# A minibinder for a Pseudoalteromonas peptidase-domain protein

The target is a Peptidase S24/S26A/S26B/S26C domain-containing protein from Pseudoalteromonas, and the binder has 73 residues.

Target sequence: MALIISNFNKLNNYADLPSGVSGLIEKNKDATFYGIASGRSMEGVGIFDGDLLLIDRSARVRQGDVIVVVYNGQFVCKIADLKNNQLVSASDDYPPVKIKESDEYNLEGVVTSSVRMHRGSVKGTL

Starting design: NKKRRRRAKKLRRMIKKIIEILRMLGLDEKILEEFEEMAEEVGYDIELLAEAIEYILETANENGIPMVAVYAH

Co-folded model of the target and the binder:
């Protein structure tokens, strides 16, 4: 099914939005920090190398959330598979890790959204 | 060799993306210009590019924009 927006003249000005795009994606500013994604193994969840990640330290982890944990002094992405009591790697190179085996993985927050900046990104390919 | 050049290009692109994001988040333009000059001066030296990224992220944190590199494993 295709949804077509055919009445372009009815679009309001951007300034009519209550808080703009930032209000849509950044709800807990005091508990939010930013990430810059490095690597390609999270592409299956729509996160690409160089994407901005919004990470909420106060969010409760839910099934299937992309989370950020600290492992060996590095921030890494994992997918929470609470139904199977495990953390799933974004890469096929790493097997799932059982949560009780994840004592070395300290939760830092939930990735609530990501932002990809397109302008200037194709320069090296053209 | 081609592998090191590709890695250096990736790091240079990452620096450019970080600078753009920090500009949008409101970091002082004078600081951002210094980052840009540093990145040009470093060129394609992989080790210095990695150090530049760490410096940029540390400076952003000191200026109230908490940002970290997040690795996909």
């Amino acid at each position: 099914m295709a949804l077509i927006i055919s009445n372009f003249n009815k679009l309001n000005n951007y300034a009519d939005l209550p808080s703009g795009v930032s209000g849509l994606i950044e709800k807990n500013k005091d508990a939010t920090f930013y990430g810059i994604a490095s690597g390609r193994s999270m592409e299956g969840v729509g996160i690409f190398d160089g994407d901005l990640l919004l990470i909420d330290r106060s969010a409760r982890v839910r099934q299937g959330d992309v989370i950020v944990v600290v492992y060996n002094g590095q921030f890494v992405c994992k997918i929470a598979d609470l139904k199977n009591n495990q953390l799933v790697s974004a890469s096929d190179d790493y097997p799932p890790v059982k949560i009780k085996e994840s004592d070395e993985y300290n939760l830092e927050g939930v990735v609530t959204s990501s932002v990809r900046m397109h302008r200037g990104s194709v320069k090296g390919t053209l | 060799n081609k592998k090191r050049r590709r890695r250096a290009k990736k790091l240079r692109r990452m620096i450019k993306k970080i600078i753009e994001i920090l500009r949008m988040l409101g970091l002082d333009e004078k600081i951002l210009e210094e980052f840009e000059e540093m990145a040009e001066e470093v060129g394609y030296d992989i080790e210095l590019l990695a150090e530049a990224i760490e410096y940029i992220l540390e400076t952003a944190n000191e200026n109230g924009i908490p940002m970290v590199a997040v690795y996909a494993h």

The binder's C-terminal strand lies between two target strands, making backbone hydrogen bonds with Y34, I36 and S38 on one side and F75 and C77 on the other. Its first helix rests alongside, against target Y34, I36, S38, G50 and L52.

All structures and outcomes here are computed, with each change judged from a modelled interface rather than measured. Each trial alters the parent sequence, the best design so far, and is compared with it.

## The first helix and the C-terminus

Q: What does K17R do in the binder's first helix?

A: Predicted affinity is about the same. Like lysine, arginine hydrogen-bonds to the backbone of target D49 and lies against G50, so either long, basic side chain seems to serve.

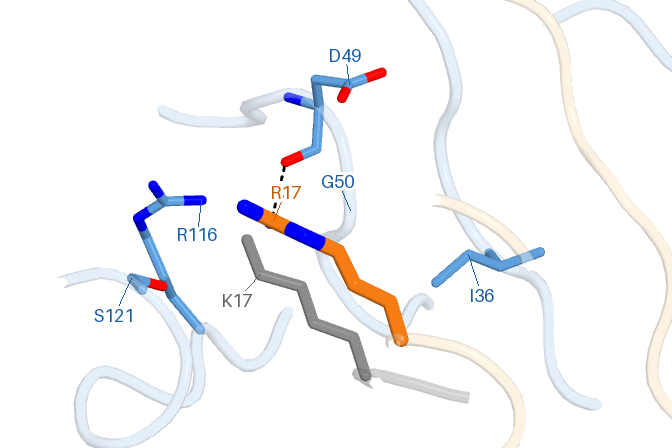
K17R near target D49, G50 and R116, with the old side chain gray, the new one orange and target residues blue. Dashes in these pictures mark polar contacts in a single prediction; only those that persist from model to model count as bonds in the text.

Q: How does M24Y, further along the helix, fare?

A: Predicted affinity hardly moves. Methionine only grazes target M117, and the bulkier tyrosine finds no lasting contact.

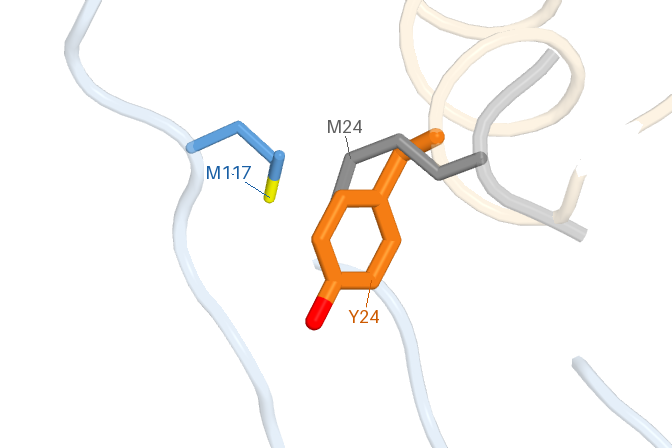
M24Y beside target M117.

Q: What happens with I21R in the same helix?

A: Predicted affinity holds steady. Isoleucine's contact with target L52 gives way to an arginine that leans on M117 and hydrogen-bonds to the G50 backbone. Binder K17 gains a salt bridge to target D49, while packing on S38, G39 and G50 is lost. Gains and losses may cancel.

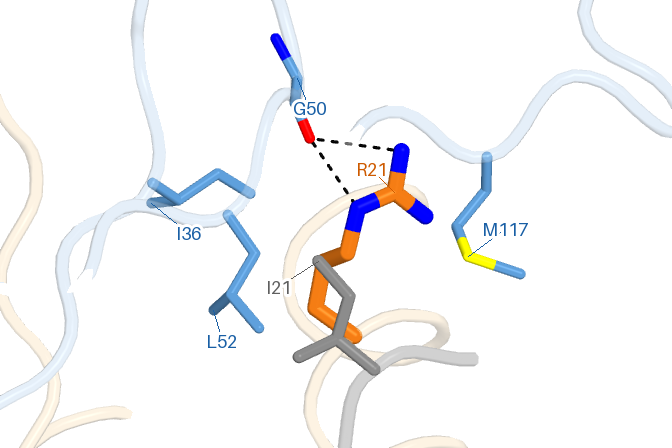
I21R among target I36, G50, L52 and M117.

Q: What about H73L, at the binder's C-terminus?

A: Predicted affinity is essentially unchanged. Histidine's contacts with target V76 and Y94 disappear, while the backbone keeps its hydrogen bond to S89 and adds others to S41 and K78. The ring appears dispensable.

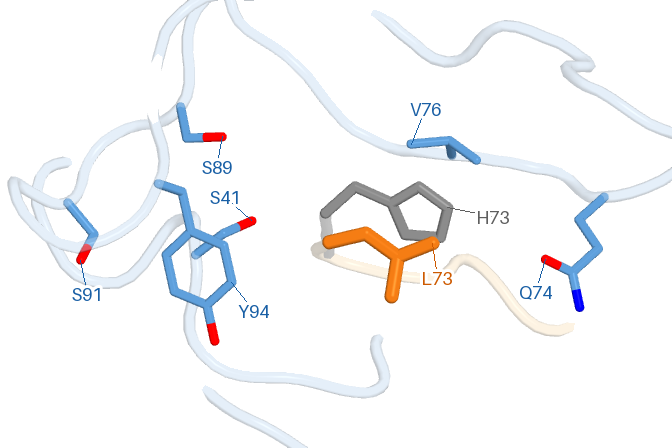
H73L near target S41, V76, S89 and Y94.

Q: How does K10F, early in the helix, compare?

A: Predicted affinity is far lower. Lysine only brushes target G39 and D49, yet with phenylalanine the binder cannot be placed reliably. A purely nonpolar ring may be a poor neighbour for the charged aspartate.

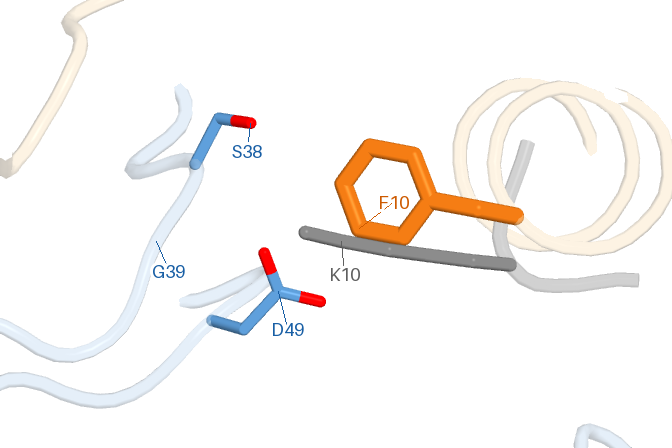
K10F near target S38, G39 and D49.

Q: What does H73F do at the chain's end?

A: Predicted affinity stays level. Phenylalanine retains the contact with target V76 but not Y94, and its backbone bonds to S41 and K78 instead of S89. Binder A72 loses touch with target M42. Greater hydrophobicity here brings no evident benefit.

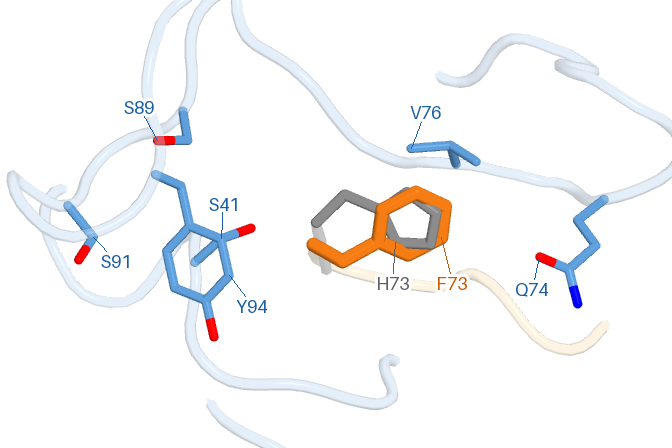
H73F near target S41, V76, S89 and Y94.

## The strand and the helix beside it

Q: What follows from M67P and A69S together in the binder's strand?

A: Predicted affinity decreases sharply, and the modelled placement becomes uncertain. In the parent sequence, M67 rests on target Y34, and A69 lightly meets I36 and F75. Proline could distort the strand, and serine adds polarity beside nonpolar residues, but their effects cannot be separated.

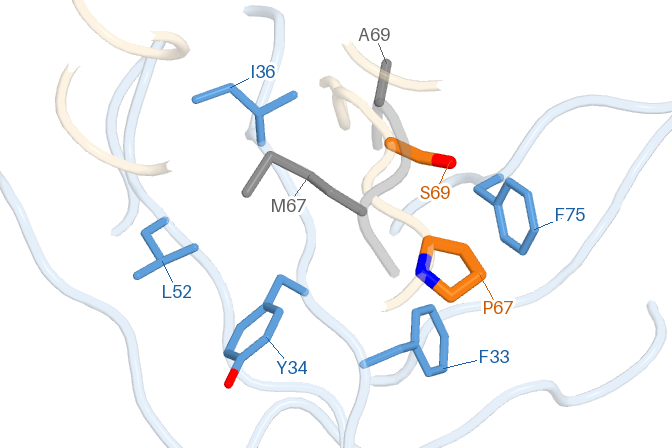
M67P and A69S, laid onto the earlier design's pose, near target F33, Y34, I36 and F75.

Q: How does L25S in the helix turn out?

A: The variant is expected to be a much weaker binder, with no dependable bound arrangement. Leucine sits against target Y34, as do binder I65 and M67. A small, polar serine probably leaves a gap in this hydrophobic cluster.

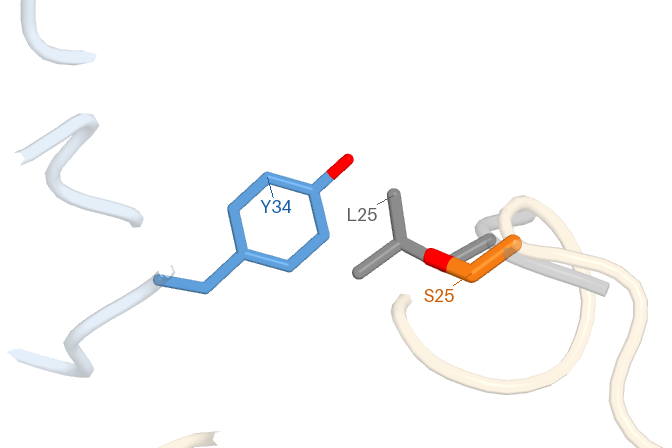
L25S beside target Y34.

Q: What is the effect of Y71I in the strand?

A: Predicted affinity is much lower. Tyrosine lies against target S38 and Q74 while its backbone pairs with F75 and C77. Isoleucine yields no trustworthy model of the complex, perhaps because a wholly nonpolar side chain suits those polar neighbours badly.

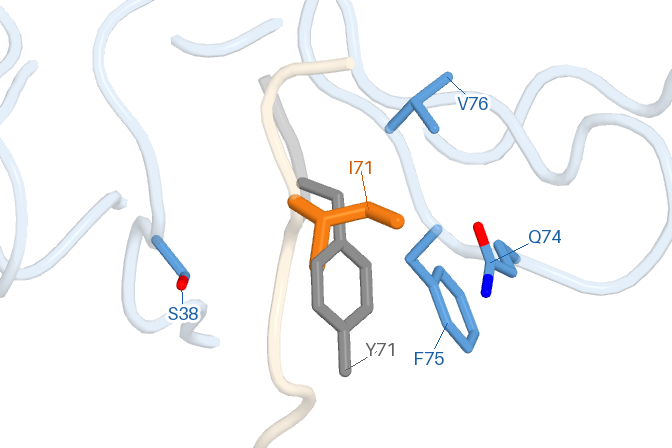
Y71I among target S38, Q74, F75 and V76.

Q: And Y71T at the same position?

A: Predicted affinity matches that of the parent sequence. Threonine gives up the packing on target S38 and Q74 but preserves the backbone pairing. It is β-branched like isoleucine, so its hydroxyl may explain the difference between them.

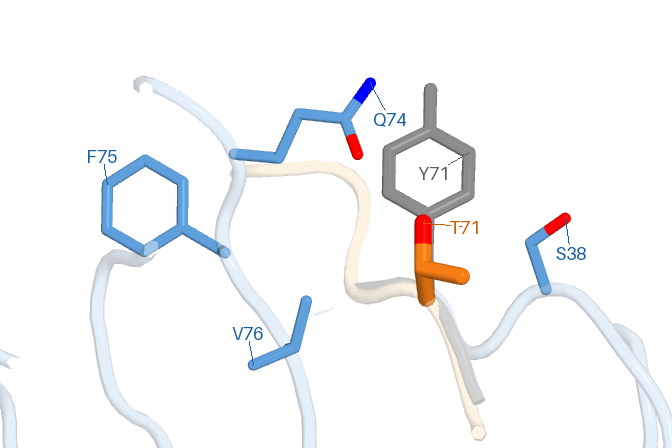
Y71T among target S38, Q74, F75 and V76.

Q: What does M14I do in the helix?

A: Predicted affinity decreases. Methionine fits against target S38, whereas isoleucine scarcely reaches it. A longer, flexible side chain probably fills this space better.

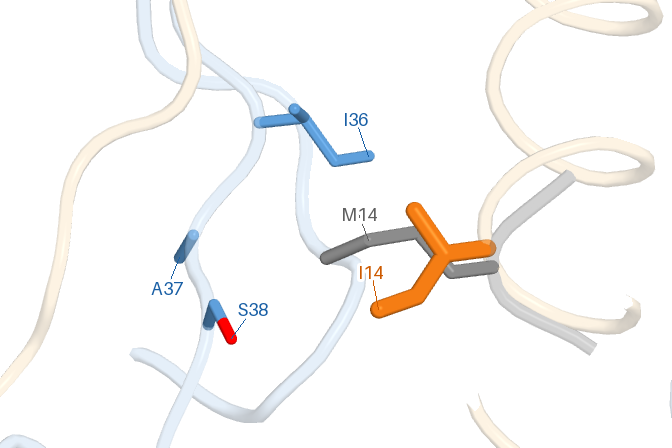
M14I near target I36, A37 and S38.

## The two ends of the binder

Q: What comes of pairing K3A, near the N-terminus, with H73N?

A: Predicted affinity increases, and both substitutions enter the parent sequence. Position 3 has no stable target contact before or after. Position 73 exchanges its contacts with target V76, Y94 and S89 for backbone hydrogen bonds to S41 and K78.

Binder A72 adds backbone pairing with target R40 and S41, although binder K17 comes near the like-charged target R116. Better anchoring of the strand's end may help, but neither substitution can be credited alone, and leucine and phenylalanine at 73 make the same S41 and K78 bonds without a gain.

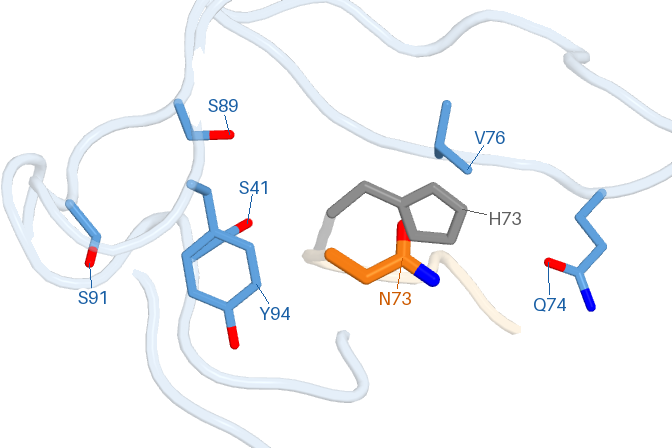
H73N near target S41, V76, S89 and Y94.

Q: How does Y71H fare in this parent sequence?

A: Little changes in predicted affinity. Histidine loses target S38 but keeps the Q74 contact and the backbone bonds to F75 and C77. Like tyrosine and threonine, it has a polar group, which may be what this site needs.

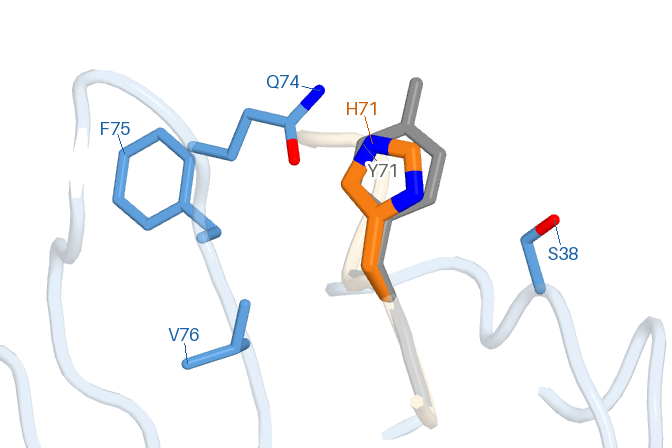
Y71H among target S38, Q74, F75 and V76.

Q: What happens with R13K in the helix?

A: Predicted affinity is much the same. The positive charge is conserved, and neither side chain consistently engages the target.

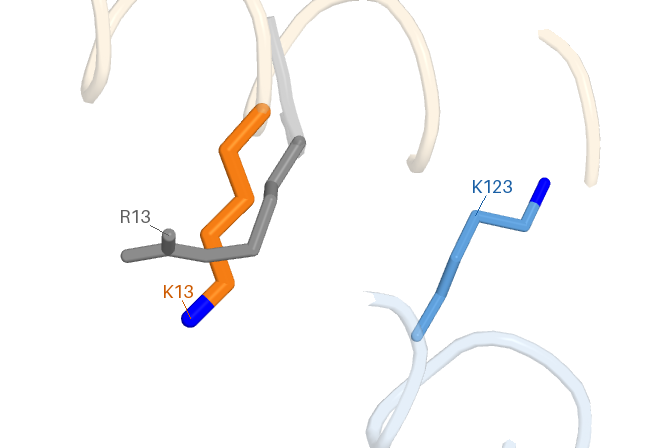
R13K shown with target K123.

## Around target I36, S38 and D49

Q: What does K10Y do in the helix?

A: Predicted affinity is higher, and Y10 is carried forward. Where lysine only skims target D49, tyrosine lies against it and hydrogen-bonds to both D49 and S38. Binder K17 also loses its G50 contact and its closeness to target R116. The contrast with phenylalanine, though tested in an earlier parent sequence, points to the hydroxyl.

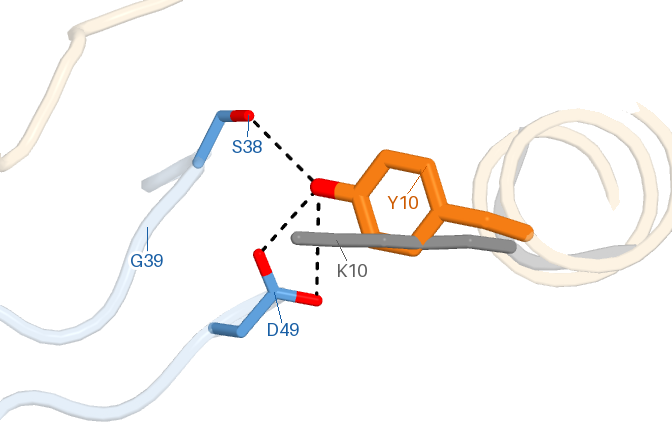
K10Y near target S38, G39 and D49.

Q: What follows from Y10I?

A: The design is expected to be a far weaker binder. Isoleucine loses both hydrogen bonds and holds no contact with the target. Renewed packing of binder M14 on target S38, and of K17 on G50, does not compensate. Again, a nonpolar side chain seems unsuited to this polar spot.

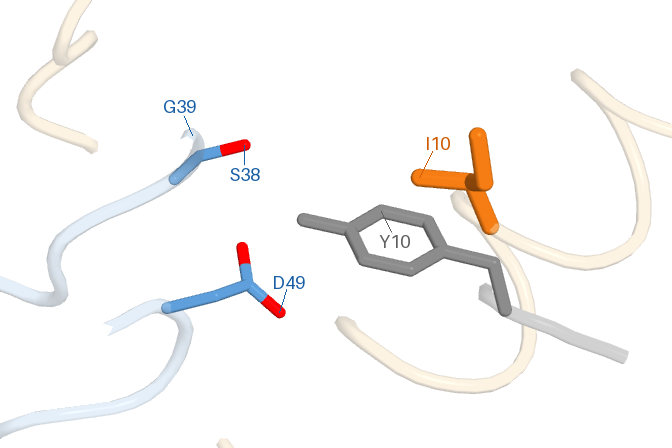
Y10I near target S38, G39 and D49.

Q: How does A69V in the strand compare?

A: Predicted affinity increases, and the substitution is kept. Alanine is only just in reach of target I36 and F75, while valine settles against I36, which binder M14 no longer contacts. Valine's extra nonpolar bulk and its preference for strands may both contribute.

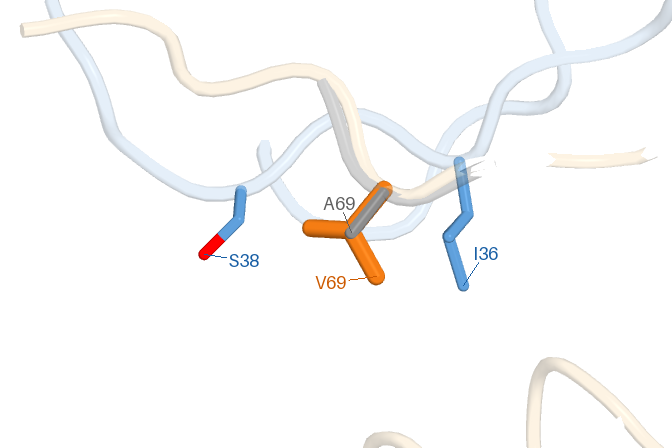
A69V beside target I36 and S38.

## The resulting interface

The best design carries K3A, K10Y, A69V and H73N. Its interface is confidently modelled, and its predicted affinity is far higher than the starting design's.

Final design: NKARRRRAKYLRRMIKKIIEILRMLGLDEKILEEFEEMAEEVGYDIELLAEAIEYILETANENGIPMVVVYAN

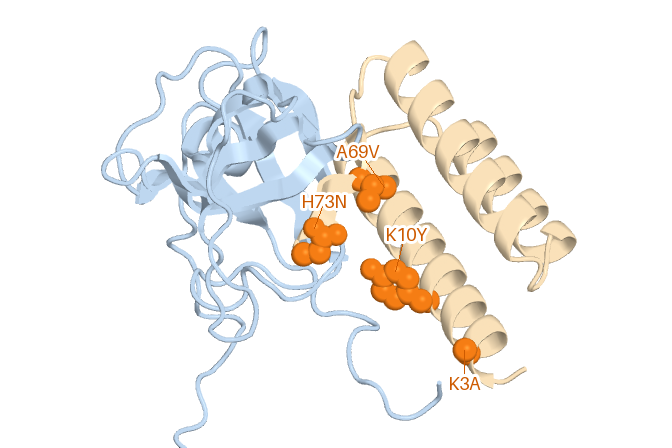
The whole final complex, with the target pale blue, the binder pale orange and side chains that differ from the start as orange spheres.

Q: What does this target want from a binder?

A: The predictions favor a continuous strand, with binder residues 66 to 72 pairing along target Y34 to S41 and with F75 and C77. Nonpolar side chains surround it: binder L25, I65 and M67 on target Y34, I18 and V69 on I36, and V68 and V70 against F75.

At the polar edge, they favor tyrosine at binder position 10, bonding to target S38 and D49, and methionine over isoleucine at 14. Position 71 accepts tyrosine, threonine or histidine. Asparagine at 73 is supported only together with alanine at 3, while positions 13, 17, 21 and 24 tolerate the substitutions tried.

The predictions argue against purely nonpolar side chains at 10 or 71, a small polar residue at 25, and proline at 67 combined with serine at 69.